Mutational analysis of a minibinder against a Plasmodium vinckei HORMA domain protein

This site asks a binder to satisfy two kinds of chemistry at once: pairing with the backbone of β-strands, and complementing a surface where aromatic and aliphatic side chains lie among charged ones. The target is a putative HORMA domain protein from Plasmodium vinckei, possibly a single domain of it, and the binder has 92 residues. All structures and outcomes here are computed predictions, untested by experiment.

Target sequence: METYLYEFIEAFTHLMLYIMNIYSSEYFEKKRKFNTLVWHCVNNQIEVYIQQALNPIKKFILDKSLYKYRLIFKNLKDQVLKIYTIEFEQFYKTHSTEISYSSIENFVWDFFTYAEMCLTEPNNIGNKKITHFSFSIHAFVEMTPILRYIF

Starting binder sequence: DPIRFVERDYSVDEEDQKEVDKAYDEASKLYDSDDDFLAFQLKTQAANMTIEEGEEEDEDSGKIYRRVPINLGPTALFEALKNLVAEKKAQQ

Predicted starting complex, target first:
């Protein structure tokens, strides 16, 4: 499950970088993932940079402590243009064996289907064309667990 | 659903965006290829990656999470672009 969630976060990140035109579309190709075709960066320098940024995310997923994953798109003067958030809190808080692989796979498939239909138009943030912006990644994780819990 | 997707749009100051566009365009002209300019940008961002942990309250639940910025984006890139252009002008 954790490997699947990490692969989803990675694919999600590449897709949002494509949609937001952070890097030229020439650096992207459609690849088969999650039983669909998704835009994925094929430039080695960009891929290495993304992998470096996602290494801590992988750890938080393996530790089951990642409650939110947030992509923040800002211009070069630190002004926010767009925020995308993936929330995992309900998934981890239930601690339920009742959450099936198929419900997660259905969410992932539904998400990429939605993105293909609704998020494929580049760079329409509000009514303004915005150029020359970048992204940052915020993880939201469980507070210091030892000090947090009193039974 | 066990996983949720949420998006939120913001607006930016037009004069600030014009300043960004100017600095970027001037710096890009110093490079013969888009790949070389990309390499500079990625190198600058990687060299200036800093992490400052914080807390954020979730307004819906009142719960506080540890916020971990992993990639702070290119605030240092804007200054690096301006410095690169200023250095070139001083040589002329």
């Amino acid at each position: 499950m954790e490997t699947y969630l990490y692969e989803f976060i990675e694919a999600f990140t590449h897709l949002m970088l494509y949609i937001m035109n952070i890097y030229s579309s020439e650096y992207f190709e459609k690849k088969r993932k999650f039983n669909t075709l998704v835009w994925h960066c094929v430039n080695n320098q960009i891929e290495v940079y993304i992998q470096q940024a996602l290494n801590p995310i992988k750890k938080f997923i393996l530790d089951k402590s990642l409650y939110k994953y947030r992509l923040i798109f800002k211009n070069l003067k630190d002004q926010v243009l767009k925020i995308y958030t993936i929330e995992f809190e309900q998934f981890y808080k239930t601690h339920s064996t009742e959450i099936s692989y198929s419900s997660i796979e259905n969410f992932v498939w539904d998400f990429f289907t939605y993105a293909e239909m609704c998020l494929t138009e580049p760079n329409n943030i509000g009514n303004k064309k915005i150029t020359h912006f970048s992204f940052s990644i915020h993880a939201f994780v469980e507070m210091t667990p030892i000090l947090r819990y009193i039974f | 659903d066990p996983i949720r997707f949420v998006e939120r749009d913001y607006s930016v100051d037009e004069e600030d965006q014009k300043e960004v566009d100017k600095a970027y365009d001037e710096a890009s002209k110093l490079y013969d290829s888009d790949d070389d300019f990309l390499a500079f940008q990625l190198k600058t961002q990687a060299a200036n990656m800093t992490i400052e942990e914080g807390e954020e309250e979730d307004e819906d639940s009142g719960k506080i999470y540890r916020r971990v910025p992993i990639n702070l984006g290119p605030t240092a890139l804007f200054e690096a672009l301006k410095n690169l252009v200023a250095e070139k002008k001083a040589q002329q």

Each step mutates the template, the best design so far, and is compared with it. Mutated residues always belong to the binder.

Step 1 is L38M, in the binder's second helix, where leucine rests against target Tyr23, Tyr27 and Ile46. The variant is superior by the score and becomes the template. Methionine keeps Tyr27 and Ile46 but leaves Tyr23. Its flexible, unbranched chain may fit this hydrophobic patch more easily, although the contacts show no obvious local gain.

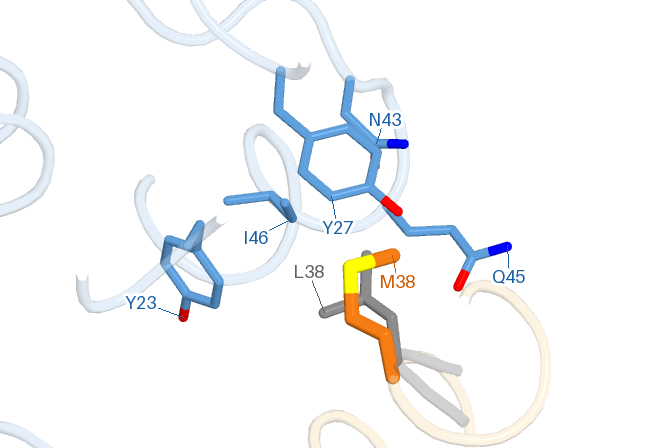
L38M near target Tyr23, Tyr27 and Ile46, with the old side chain gray, the new one orange and target residues blue. In every panel, a dashed line is a polar contact in that particular model; the text counts only contacts that most of the models share.

Step 2 combines F5V/Y24T/L72Y. Phe5, on the first strand, lies among target Phe12, Tyr84, Ile86, Phe111 and Leu119; Tyr24 touches target His132, and Leu72 meets target Tyr49 and Phe135. The combination is predicted to weaken binding. Val5 reaches only Phe12 and Phe111, Thr24 retains His132, and Tyr72 trades Phe135 for Ala53. An underfilled pocket at position 5 is a plausible cause, but is not isolated.

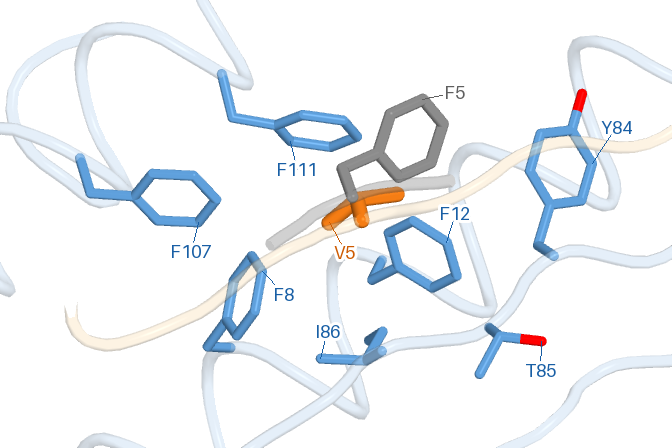
F5V among target Phe12, Tyr84, Ile86 and Phe111.

In step 3, M49R replaces a loop methionine lying against target Gln52 and Ala53. The modelled interaction gets weaker. Arginine only grazes target Tyr49 and Gln52, so the mutation probably exchanges useful nonpolar contact for a charge with no partner.

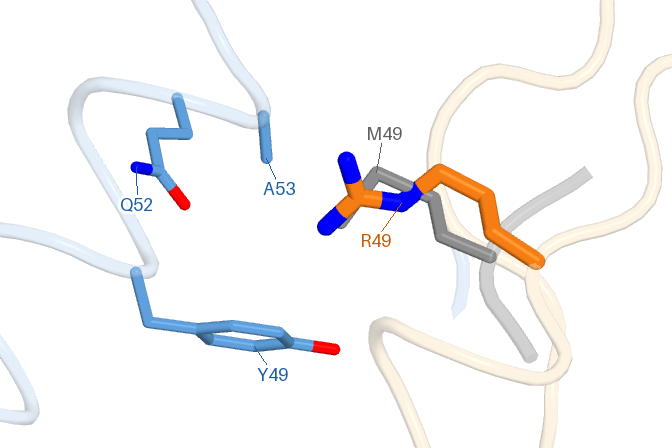
M49R beside target Tyr49, Gln52 and Ala53.

Step 4, P74A, alters a third-helix proline that touches target Leu76 and Asp78. This is predicted to be advantageous and is carried forward. Alanine keeps only Leu76, but binder Met49 and Leu72 gain contacts with target Tyr49, and binder Ile51 reaches target Pro56. Relieving proline's backbone constraint may let these segments settle closer.

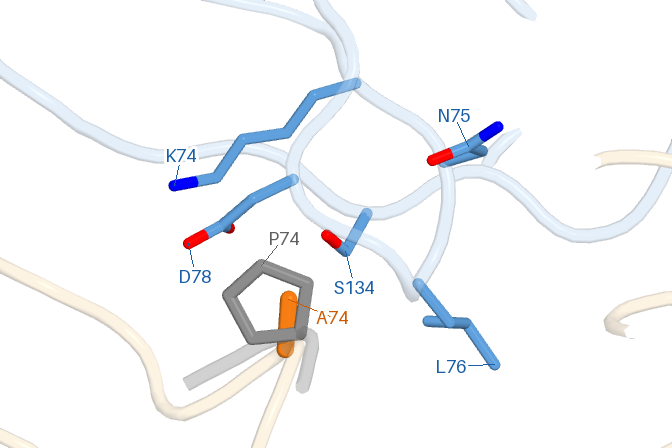
P74A near target Leu76 and Asp78.

Step 5 introduces P2L/D34E/P69S. Pro2 contacts target Phe91 and Ser103, Asp34 skims target Tyr27, and Pro69, on the third strand, leans on target His138. The variant is expected to be a stronger binder, and all three mutations enter the template. Leu2 meets target Gln90 and hydrogen-bonds to Phe91 through the backbone, Ser69 hydrogen-bonds to His138, and Glu34 sits near the like charge of target Glu26. Replacing the prolines may ease backbone pairing, but no single mutation can be credited.

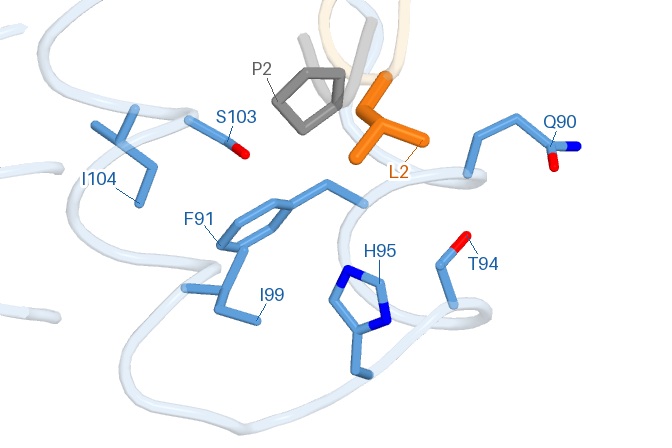
P2L near target Gln90, Phe91 and Ser103.

Step 6 is Y10W/Q17M/Y65D. Tyr10 covers target Val80, Leu81 and Ile83, while Gln17 hydrogen-bonds to target Asn75 and the Thr131 backbone. Tyr65 touches target Tyr67, Lys68 and Phe140 and hydrogen-bonds to target Glu89. Together the mutations are predicted to be damaging. Trp10 preserves its contacts, but Met17 cannot make glutamine's hydrogen bonds. Asp65 loses Glu89 while gaining a hydrogen bond to Tyr67 and a salt bridge to Lys68. The losses at positions 17 and 65 are possible causes, as is binder Leu2 parting from target Phe91.

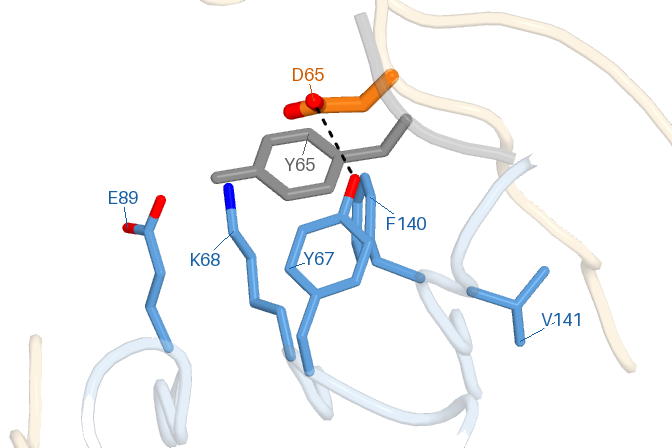
Y65D among target Tyr67, Lys68, Glu89 and Phe140.

In step 7, F78V changes a third-helix phenylalanine spanning target Leu76 and Lys77. The result is inferior by the score. Valine reaches only Leu76, and the salt bridge from binder Asp16 to Lys77 disappears. The ring may both cover the lysine's aliphatic stem and position its charge.

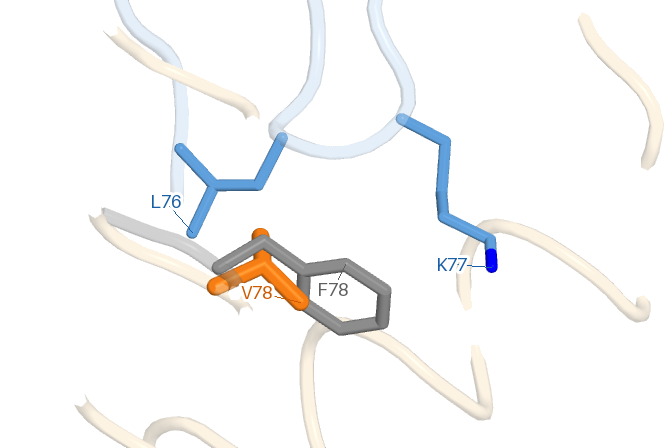
F78V beside target Leu76 and Lys77.

Step 8 tests L2T, where leucine touches target Gln90 and Phe91. Predicted binding is essentially unchanged, and the template stays. Threonine keeps the backbone bond to Phe91 and contacts target Thr94, suggesting that a large hydrophobic side chain is unnecessary here.

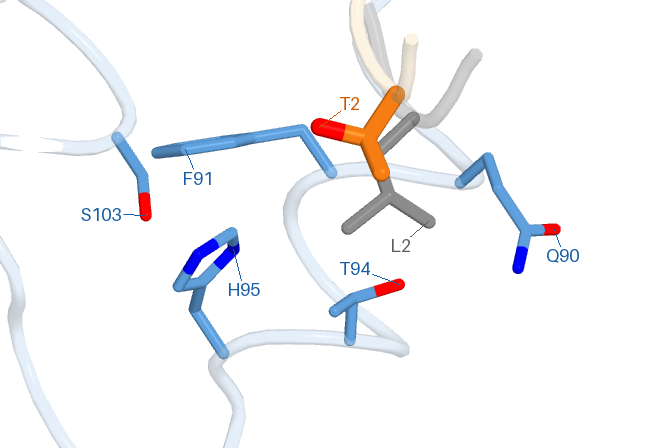
L2T near target Gln90, Phe91 and Thr94.

Step 9 combines V20I/R66H/N71Q. Val20 contacts target Leu76 and Lys77, Arg66 pairs with the backbone of target Val141, and Asn71 brushes target Ser136. The set is predicted to be tolerated, without benefit, and is not kept. Ile20 adds target Asn75, His66 retains the pairing and adds target Met143, and Gln71 hydrogen-bonds to target Lys74. Additional contacts evidently need not improve a design.

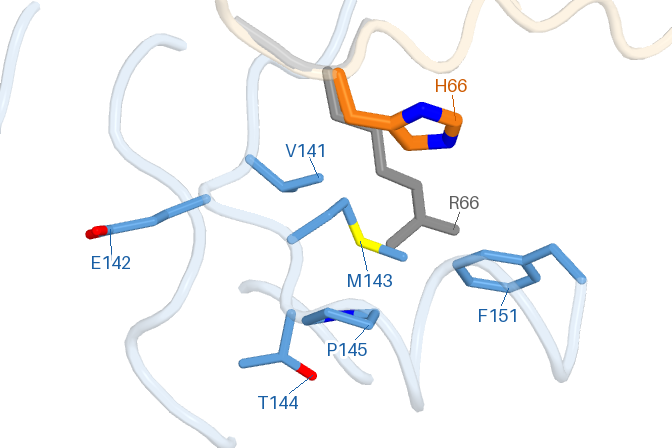
R66H near target Val141 and Met143.

Step 10, L2P, restores the original proline in place of the leucine on target Gln90 and Phe91. The modelled interaction is about as strong as before, and Leu2 remains. Proline only skirts the target and loses the backbone bond to Phe91. That bond therefore seems dispensable, and the gain in step 5 more likely comes from D34E, P69S or both.

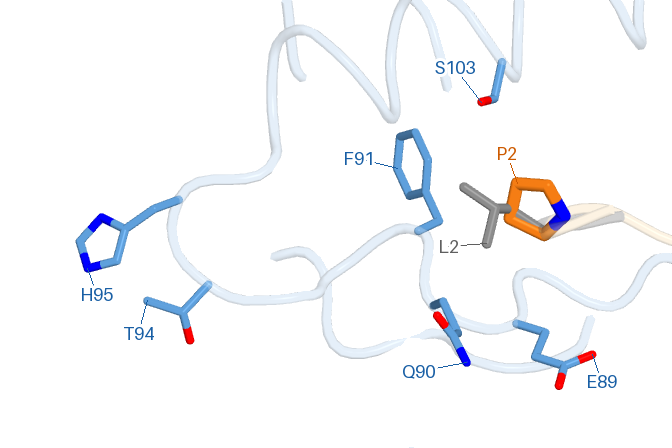
L2P near target Glu89, Gln90 and Phe91.

In step 11, E7M replaces a first-strand glutamate that touches target Tyr84, forms a salt bridge with target Lys82 and hydrogen-bonds to target Tyr114. The variant is level by the score and is set aside. Methionine lies against Lys82, Tyr84 and target Leu119, so nonpolar contact may compensate for the lost polar bonds.

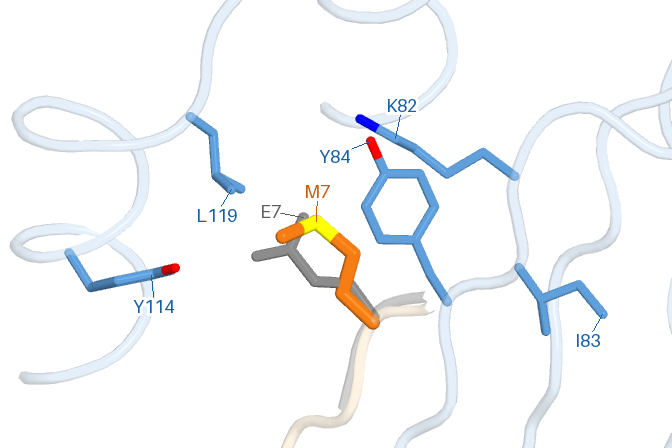
E7M among target Lys82, Tyr84, Tyr114 and Leu119.

Step 12 is A46L, at a second-helix alanine facing target Tyr49. The mutation is predicted to be neutral and is not retained. Leucine also reaches target Gln52; there appears to be room for bulk, but little reward for it.

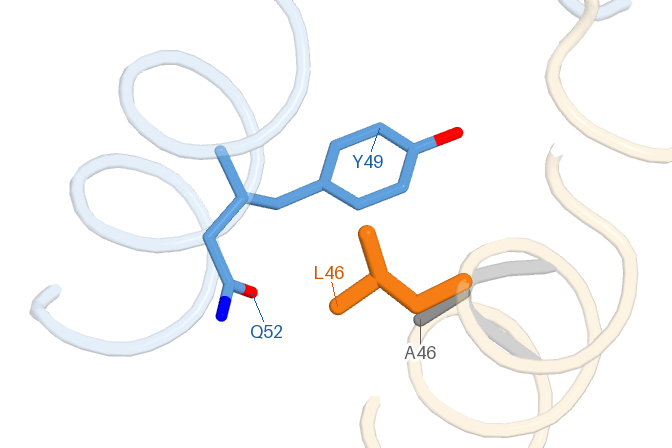
A46L beside target Tyr49 and Gln52.

Step 13 introduces F5W/E19D/L81Y. Phe5 occupies the pocket that includes target Phe12, Tyr84, Phe107, Phe111 and Tyr114; Glu19 forms a salt bridge with target Lys77, and binder Leu81 grazes target Leu76. Binding is expected to be similar, leaving the template unchanged. Trp5 contacts target Phe107, Asp110, Phe111 and Tyr114, Asp19 keeps the salt bridge, and Tyr81 settles against Leu76. Conserving aromatic bulk and negative charge may explain the tolerance.

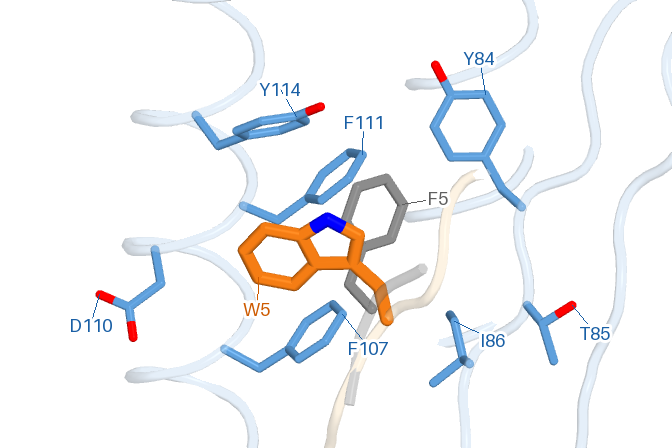
F5W among target Tyr84, Phe107, Asp110, Phe111 and Tyr114.

Step 14 is D9A/E19R/M38D. Asp9 and Glu19 form salt bridges with target Lys82 and Lys77, respectively, and Met38 now rests on target Tyr23. The variant is expected to be a weaker binder. Ala9 loses its salt bridge, Arg19 places a positive charge beside Lys77, and Asp38 exchanges hydrophobic contact for a hydrogen bond to target Tyr27. Each could contribute, and their effects cannot be separated.

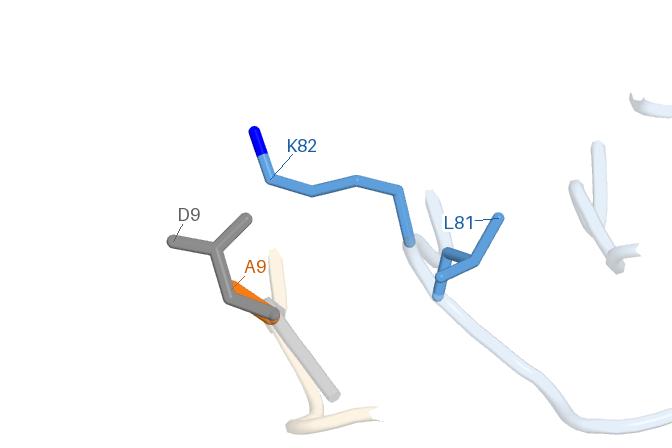
D9A beside target Leu81 and Lys82.

In step 15, R4K changes an arginine that engages target Glu87 through both backbone pairing and a salt bridge. Predicted binding holds steady, and arginine stays. Lysine keeps only the backbone pairing, implying that the salt bridge adds little.

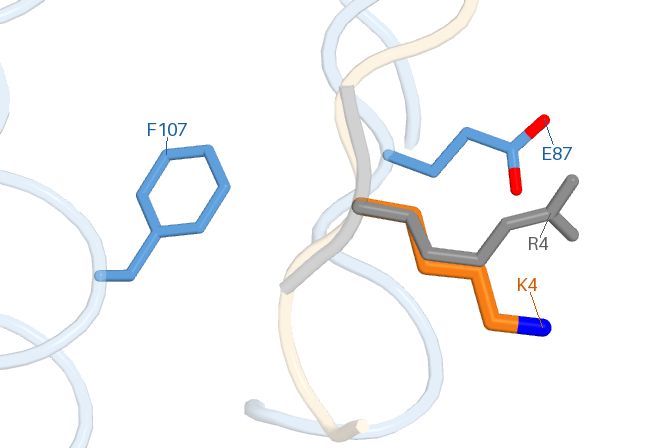
R4K near target Glu87 and Phe107.

Step 16, V6G, removes the side chain of a valine paired with the backbone of target Thr85. This is predicted to be tolerated, but offers no gain and is not adopted. Glycine maintains the pairing, so this position probably contributes through its main chain.

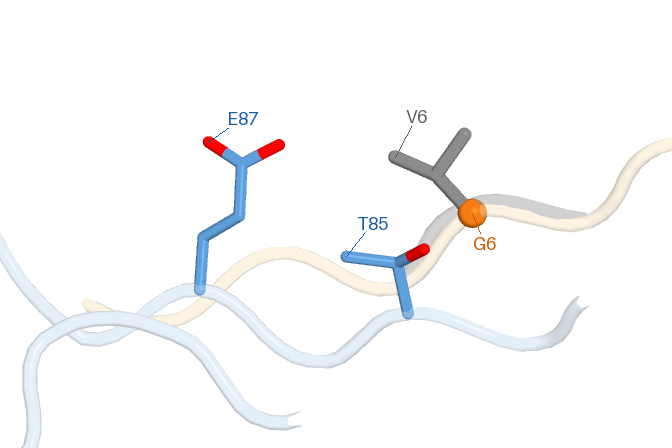
V6G near target Thr85 and Glu87.

Step 17 is R67M, at a third-strand arginine lying across target His138 and Phe140. The designs are comparable by the score, and the template stands. Methionine touches both rings, suggesting that chain length matters more than charge. Binder Ser69 loses its hydrogen bond to His138 without evident cost.

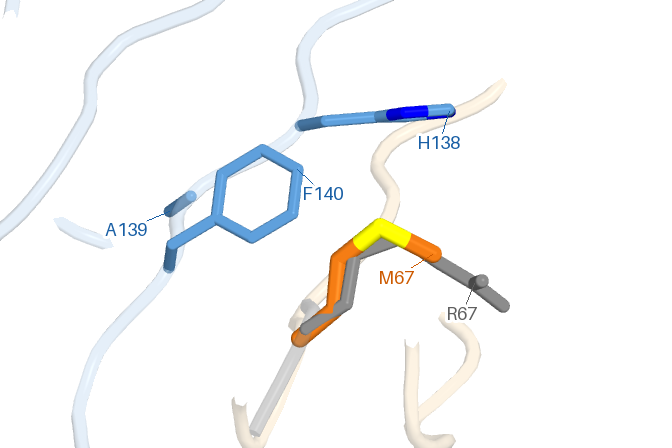
R67M beside target His138 and Phe140.

The best design is the template from step 5, carrying P2L/D34E/L38M/P69S/P74A. It is far superior to the starting design by the score, and its interface is predicted with confidence.

Final binder sequence: DLIRFVERDYSVDEEDQKEVDKAYDEASKLYDSEDDFMAFQLKTQAANMTIEEGEEEDEDSGKIYRRVSINLGATALFEALKNLVAEKKAQQ

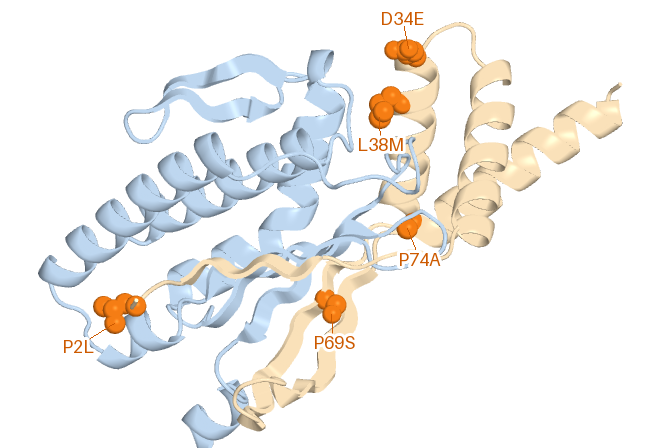
The final complex, with the target pale blue, the binder pale orange and side chains that differ from the start as orange spheres.

The predictions favor a binder that pairs with two target strands, through binder positions 4 to 10 along target Leu81 to Glu87 and positions 66 to 70 along target Ile137 to Val141. Single mutations support methionine over leucine at 38, methionine over arginine at 49, alanine over proline at 74, and phenylalanine over valine at 78, against target Leu76 and Lys77.

Less certainly, because the evidence comes from combined mutations, they favor an aromatic residue at binder position 5, hydrogen-bonding glutamine at 17, tyrosine at 65, acidic residues at 9 and 19 facing the target's lysines, and the pair Glu34 and Ser69. Positions 2, 4, 6, 7, 46 and 67 accept the alternatives tried. The changes to avoid are shrinking the aromatic side chains at 5 and 78, putting charge at the nonpolar contacts of 38 and 49, and placing a positive residue beside target Lys77.